# Designing a minibinder against a putative pre-16S rRNA nuclease

The site on this putative pre-16S rRNA nuclease, from a Myxococcales bacterium, mixes several kinds of chemistry. A strand offers backbone hydrogen bonds, neighbouring helices expose aliphatic side chains among polar and charged ones, and a loop adds an aspartate close to isoleucines. A binder has to cover the greasy parts without stranding polar groups away from water. All structures and binding outcomes here are computed predictions, not experimental measurements.

Target sequence: MTAPTGRVMGLDIGDRTIGIAISDPGWIIATGVTTVRRTRPADDLEALRALVEAHEITRLVVGWPLRLDGQPGEQTRKVGVLARAIREALGLPVERMDERLTTVAAERALREGGVHGRERRQVVDQVAATLILQGWLDRRQARRRRAEEDGAAG

Starting binder, 88 residues: DLSFDLKSGIYKAYVVPEGKNTAYILFETEDGDYTAFRAEVSKKTMKKIKKTKNYLVKIERKGDIAKSILIDYDTGEKLAETELNLPR

The two are predicted to dock like this:
Amino acid sequence: MTAPTGRVMGLDIGDRTIGIAISDPGWIIATGVTTVRRTRPADDLEALRALVEAHEITRLVVGWPLRLDGQPGEQTRKVGVLARAIREALGLPVERMDERLTTVAAERALREGGVHGRERRQVVDQVAATLILQGWLDRRQARRRRAEEDGAAG
Amino acid sequence: DLSFDLKSGIYKAYVVPEGKNTAYILFETEDGDYTAFRAEVSKKTMKKIKKTKNYLVKIERKGDIAKSILIDYDTGEKLAETELNLPR
Repeated sequence: MTAPTGRVMGLDIGDRTIGIAISDPGWIIATGVTTVRRTRPADDLEALRALVEAHEITRLVVGWPLRLDGQPGEQTRKVGVLARAIREALGLPVERMDERLTTVAAERALREGGVHGRERRQVVDQVAATLILQGWLDRRQARRRRAEEDGAAG
Repeated sequence: DLSFDLKSGIYKAYVVPEGKNTAYILFETEDGDYTAFRAEVSKKTMKKIKKTKNYLVKIERKGDIAKSILIDYDTGEKLAETELNLPR
């Protein structure tokens, strides 16, 4: 289990946009901060590099958009291609986080809570990235607690 | 730092079910960023989440610890409560 160093960045990778969330340095709380509008792959990678440098990012977490039946789909493959490109270009660990149920629920909650209009996609993307990253942070904490209880720290 | 700027206050909240007895409580900070935290949610509250769409979250911060209280906007009922350890 890696001790916190720097911040973690969570990504919700879509066809046209990438939602961005970042953690605190203690890896406790995720905050959705912006959305990157995708253009060309090289430009997308440079935008991500700028965020990595600005926020001292040491690890990325990418939402893994399995289909609702749990099987990979075309979106899963597209995300995998970009995730590999990110790891190769930025030289940082890139982890995957299953997002299928949480992201669908987030979109519904925002719509029902009154988030409408043409800018809603940017908000949804930021929120999805927040929940992806927060899910990863919470899961890590749970794994750490179990490791401590089992005496497996080593 | 954005995660360190969680202030005491009352925020418009959104509730995203996650597990049988858990949900993320999501809210927008004054800077337009989004913060979420995981809360345990009673069976009674989970049923209300399906019917209620307007929430507030009250954040009461004391040092490195914040108490969060999810509130039904329309009735004022406390729906859930959790404690957050905040980074320094």

In the starting model, the binder's third strand pairs with the target's at G32, while binder residues Y14, V16, Y24, L26 and Y34 face the helical surface. Each design is compared with the baseline, the best design up to that point. Replacements always refer to the binder.

## G32A

With G32A, predicted binding is essentially unchanged, and the baseline stays. This third-strand glycine only grazes target Q126, and alanine does the same. The added methyl group seems to fit without finding anything useful to cover.

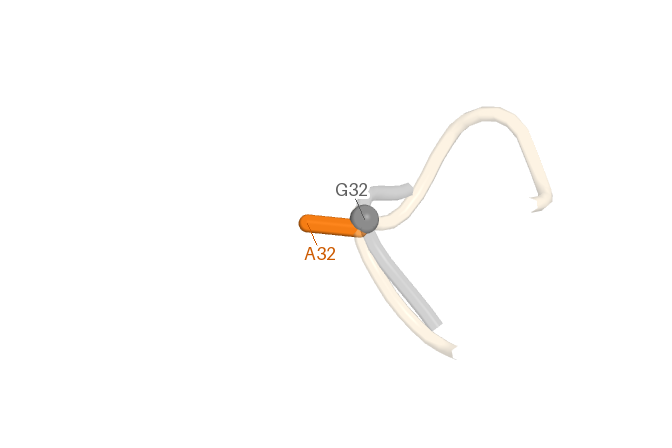
Binder G32A, with no target residue near enough to draw; close-ups show old side chains in gray, new ones in orange and target residues in blue. In every panel, a dashed line is a polar contact in that particular model; the text counts only contacts that most of the models share.

## Y14V/P17F

Y14V/P17F lowers predicted affinity sharply and is dropped. In the first strand, binder Y14 lies across target L110, G113 and V115, while P17 just brushes target A105. The variant cannot be placed reliably. Valine probably lacks the reach of the ring, but the bulky replacement at 17 could also be responsible.

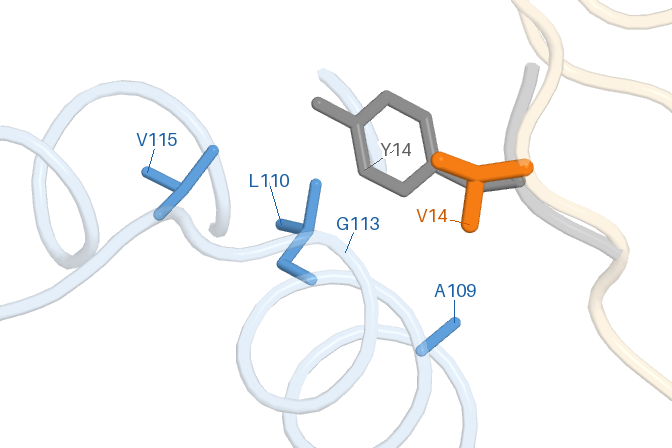
Binder Y14V beside target A109, L110, G113 and V115.

## K12E

K12E is predicted to weaken binding greatly, so the baseline stands. The first-strand lysine has only a glancing contact with target G113, yet with glutamate the binding mode becomes uncertain. So light a contact hardly explains the loss. One possibility is repulsion from target E112 and the exposed carbonyls at the end of that helix.

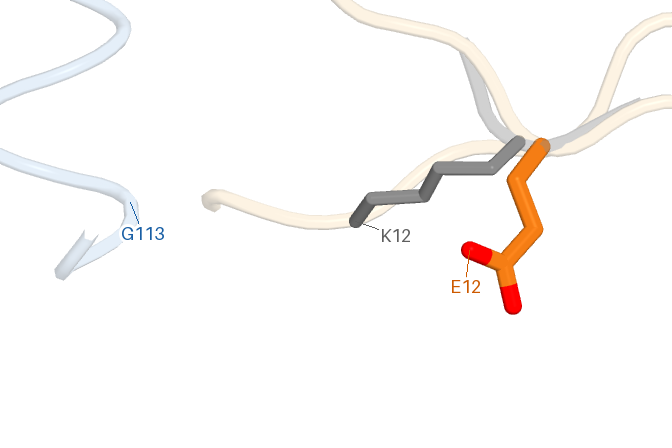
Binder K12E beside target G113.

## L2M/A36F

Predicted affinity falls steeply with L2M/A36F, and neither replacement is kept. Binder L2, in the N-terminal loop, rests on target V33. A36, in the third strand, sits just within reach of target A30, T130, L131 and Q134. No dependable complex emerges. I suspect that phenylalanine overfills this enclosed spot, although L2M may contribute.

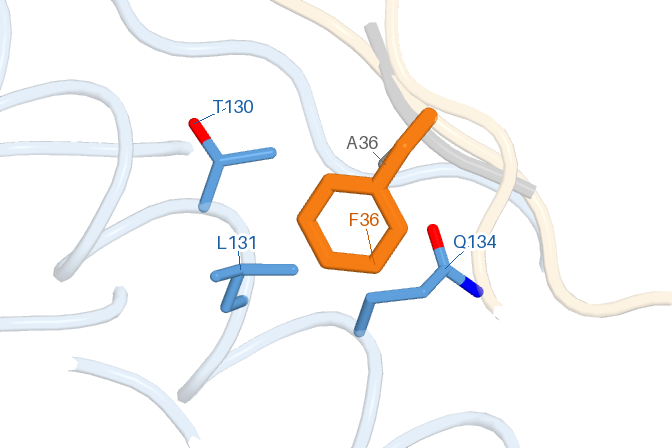
Binder A36F beside target T130, L131 and Q134.

## Y14F/D33E/A36V/P87E

For Y14F/D33E/A36V/P87E, predicted binding is reduced, and the set is discarded. Binder F14 keeps the tyrosine's contacts, and E33 still lies against target T31 and V33. Valine at 36 presses more firmly on target T130 and Q134. In the C-terminal loop, P87E gives up contact with target D24 and only skims I28.

Binder R38 gains a salt bridge to target D138, and F4 reaches target S23 and T31, so added contacts need not mean higher predicted affinity. No single replacement can be blamed.

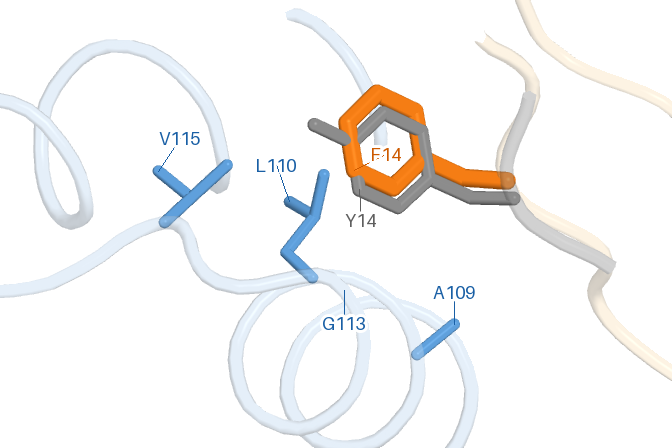
Binder Y14F beside target A109, L110, G113 and V115.

## V16L

V16L decreases predicted affinity and is not kept. The first-strand valine fits against target A105, A106 and L131, whereas the leucine variant has no trustworthy placement. Both are hydrophobic, so shape is the likely issue: valine is shorter, and its beta branch suits a strand.

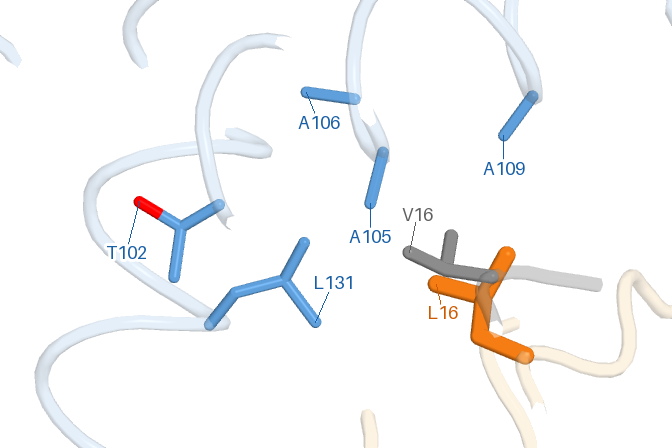
Binder V16L beside target T102, A105, A106, A109 and L131.

## E18P/L26E

E18P/L26E is predicted to weaken binding severely and is set aside. Binder E18 is a loop residue that skims target T102, while second-strand L26 covers target V127. The variant's position on the target is unresolved. Burying a carboxylate against valine would be costly, which makes L26E the likelier cause, though proline could also distort the loop.

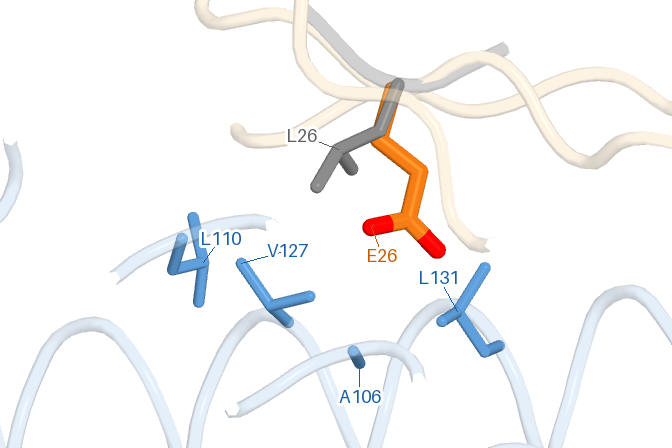
Binder L26E, overlaid on the baseline's pose, beside target A106, L110, V127 and L131.

## Y34F

Y34F increases predicted affinity and becomes the baseline. Either ring lies against target V123 and V127, and the backbone hydrogen bond to target G32 persists. Elsewhere, binder F4 leaves target D24. The tyrosine hydroxyl has no evident partner on the target, so removing it plausibly saves the cost of stripping away its water.

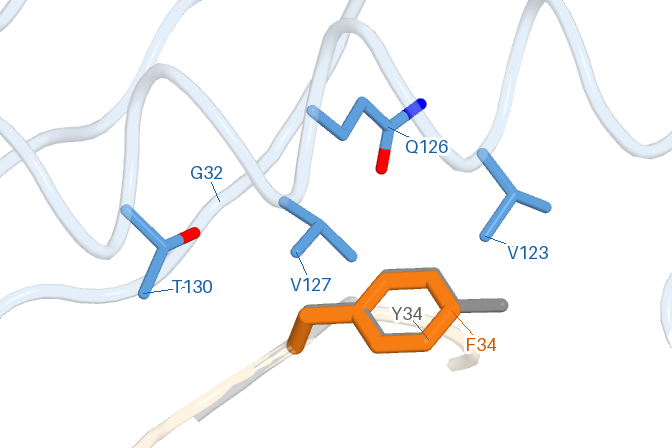
Binder Y34F beside target G32, V123, Q126, V127 and T130.

## Y24P/N54D

With Y24P/N54D, predicted affinity is far lower, and the baseline holds. Binder Y24, in the second strand, contacts target L131 and Q134 and hydrogen-bonds to D138. Loop residue N54 has no lasting contact with the target. The variant yields no convincing arrangement. Proline lacks an amide hydrogen and may disrupt the binder's sheet, though N54D is not tested separately.

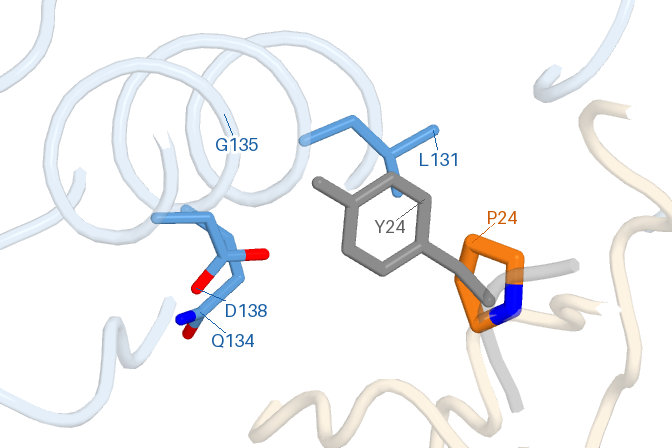
Binder Y24P beside target L131, Q134, G135 and D138.

## D33N

D33N leaves predicted binding about where it was and is not adopted here. The neutral amide stays on target T31 and shifts from target V33 to G32. Binder T35 trades a hydrogen bond to the target A30 backbone for one to T31. Binder Y24 loses its bond to target D138 but touches T102, and L2 reaches target H55. These exchanges appear to cancel.

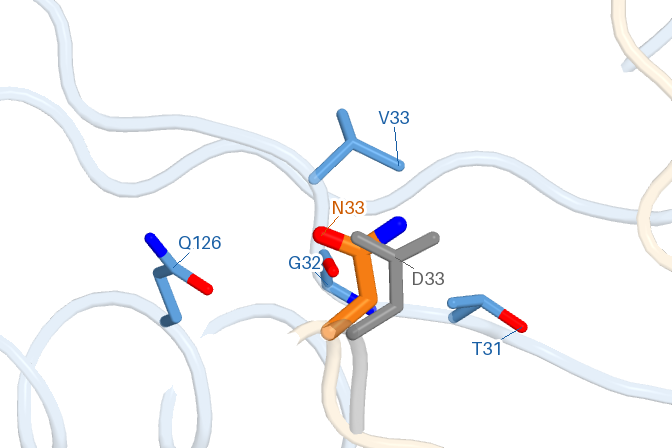
Binder D33N beside target T31, G32, V33 and Q126.

## D33N/Y73K

Predicted binding is improved by D33N/Y73K, which becomes the baseline. Binder N33 again meets target T31 and G32, with the same hydrogen-bond changes at Y24 and T35. Binder A36 now pairs its backbone with target A30, and L86 reaches target I28 as P87 leaves D24.

Since D33N alone is neutral, the gain points to Y73K, by itself or in combination. Neither residue at loop position 73 holds a contact with the target, so its effect is presumably indirect.

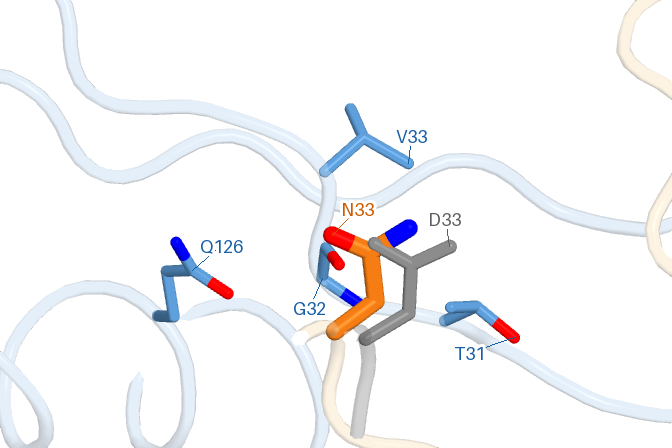
Binder D33N beside target T31, G32, V33 and Q126.

## D74K/N85T

D74K/N85T is predicted to strengthen binding, and both replacements carry forward. Loop position 74 stays clear of the target, and sixth-strand position 85 only brushes target I28 before and after. Binder Y24 regains its bond to target D138, the L2 backbone bonds to target R7, and F4 meets target I29. The contacts just gained at binder T35, A36 and L86 disappear. This reshuffling does not clearly explain the gain.

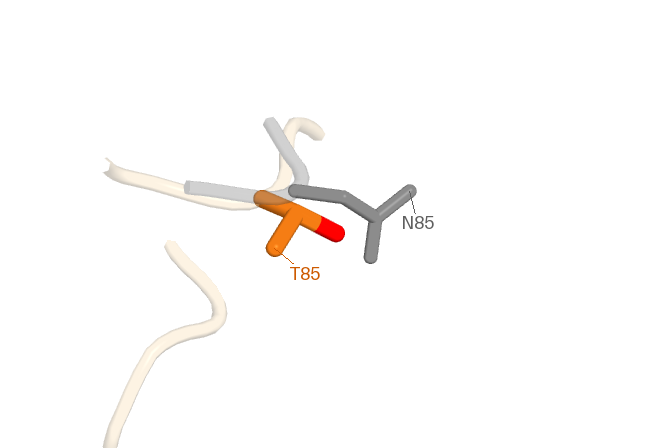
Binder N85T, with no target residue near enough to draw.

## L6M/Y24T/L86F/R88Q

Predicted affinity rises with L6M/Y24T/L86F/R88Q, making this the baseline. Two loop positions that lacked persistent contacts now engage: binder M6 touches target I29, and F86 spreads over target D24, I28 and I29. Position 88 remains free. Binder T24 keeps target L131 but gives up Q134 and D138.

Binder F34 also reaches target L110, T35 meets I29 and N33 settles against G32, while V16 loses target A105 and A106 and F4 loses I29. Covering the target's isoleucines is a plausible source of the gain, but the replacements share the credit. Tyrosine at 24 is dispensable in this setting, which fits the idea that proline's problem lies in the backbone.

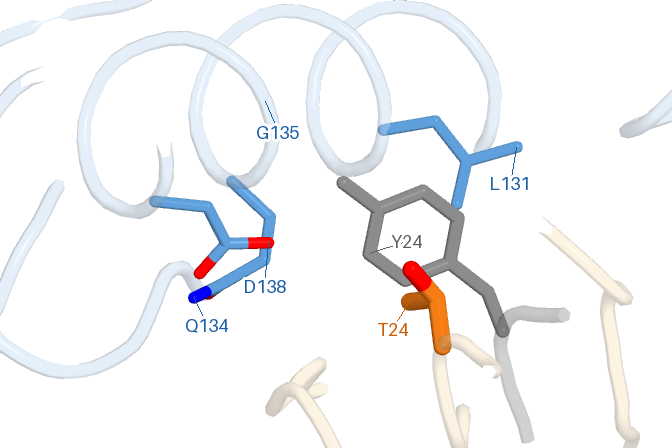
Binder Y24T beside target L131, Q134, G135 and D138.

## R38E

R38E makes little difference to predicted affinity, so arginine stays. In the third strand it touches target D138 but lies near the positive R145. Glutamate also touches D138, and now that is the like-charged neighbour. One repulsion apparently replaces another.

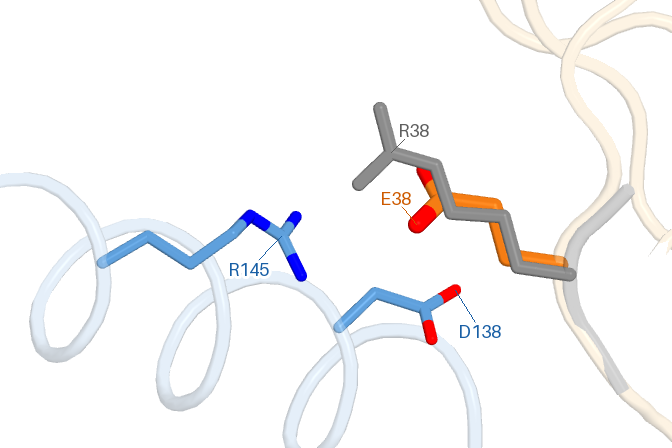
Binder R38E beside target D138 and R145.

## F34Q

F34Q brings a large decrease in predicted affinity and is rejected. Glutamine preserves the backbone bond to target G32 and the contact with V127, but loses L110 and V123. Next door, binder N33 shifts from target G32 to T31. Strand pairing alone seems insufficient. Taken with Y34F, this suggests that the site favors a broad, nonpolar side chain.

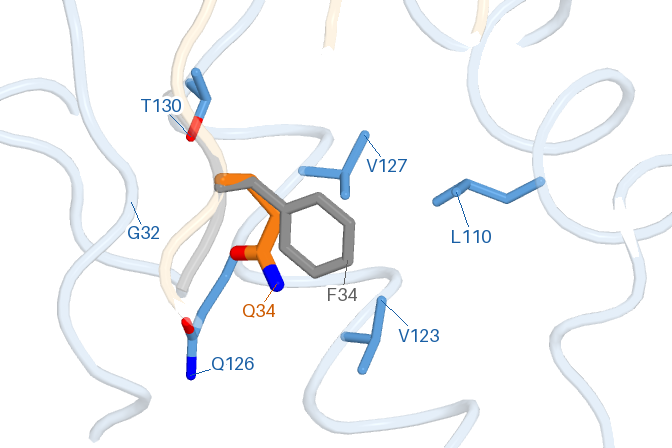
Binder F34Q beside target G32, L110, V123, Q126, V127 and T130.

## S3D/E28P

Predicted affinity is lower for S3D/E28P, leaving the baseline in place. Neither binder position keeps up a contact with the target, before or after. Binder N33 even gains hydrogen bonds to target Q126 and the G32 backbone, and touches V33, so the contacts do not account for the loss. Proline may strain the second strand, but the terminal loop's new aspartate cannot be excluded.

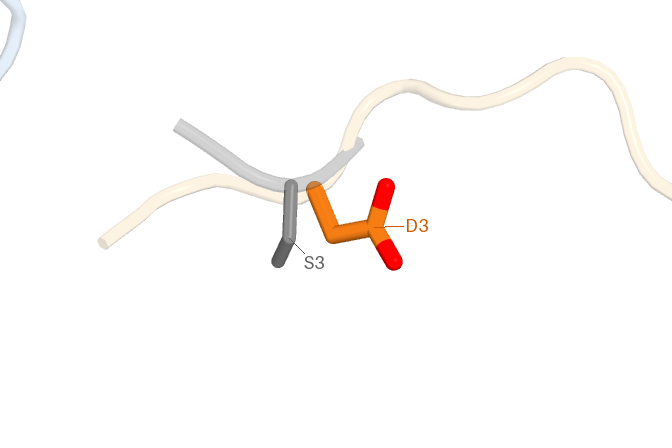
Binder S3D, with no target residue near enough to draw.

## F4N/E18K

F4N/E18K raises predicted affinity and is carried forward. Binder F4 lies against target I22, T31 and V33, and asparagine relinquishes these contacts. Loop position 18 is now clear of the target with either side chain. The binder F34 backbone gains a hydrogen bond to target Q126. Removing the ring might let the strand seat better, or the charge reversal might help, but the two cannot be separated.

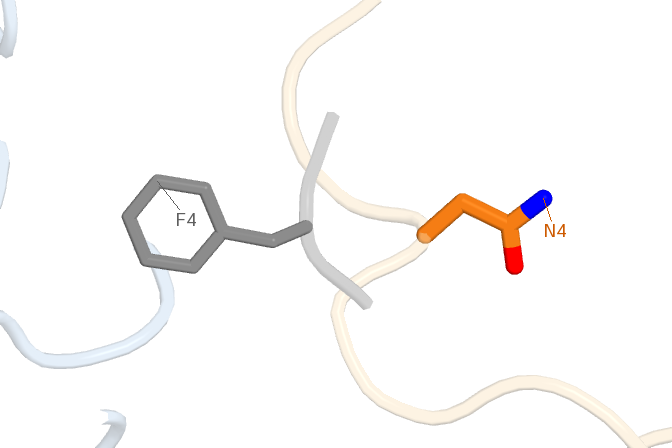
Binder F4N, with the old binder overlaid on the new pose and no target residue near enough to draw.

## The resulting binder

The best design carries F4N/L6M/E18K/Y24T/D33N/Y34F/Y73K/D74K/N85T/L86F/R88Q. Its predicted affinity is far higher than the starting binder's, and its interface is modelled with confidence.

Final sequence: DLSNDMKSGIYKAYVVPKGKNTATILFETEDGNFTAFRAEVSKKTMKKIKKTKNYLVKIERKGDIAKSILIDKKTGEKLAETELTFPQ

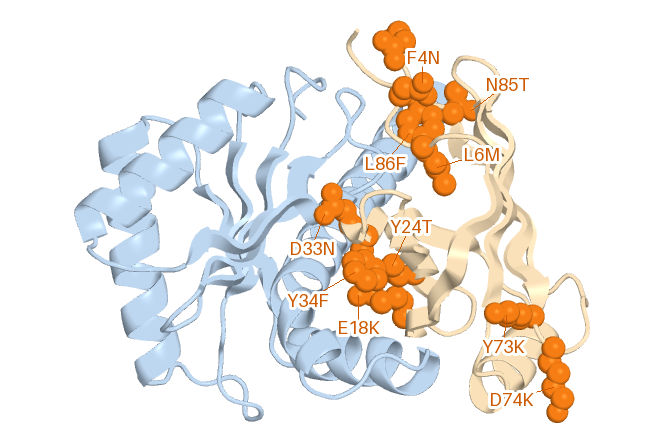
The final complex, with the target in pale blue, the binder in pale orange and side chains that differ from the start as orange spheres.

## What this target wants

The predictions favor a binder strand paired with the target's, with the F34 and A36 backbones bonded to target G32 and A30. Small polar side chains alongside, N33 and T35, hydrogen-bond to target Q126 and T31. The clearest side-chain preference is phenylalanine at binder 34, covering target L110, V123 and V127.

Around it, the models favor compact valine at binder 16 against target L131, and lysine over glutamate at 12, where it ends up bonded to the target G113 backbone. Evidence from combined replacements also supports an aromatic at 14 over target A109, L110, G113 and V115, leucine at 26 on target V127, and a small residue at 36. Threonine suffices at 24. Binder M6, F86 and P87 supply nonpolar cover for the target's I28/I29 loop, while 38 accepts either charge.

The predictions argue against polar or charged side chains over the hydrophobic helical patch and against extra bulk at 16. Less certainly, they disfavor bulk at 36 and new prolines within strands.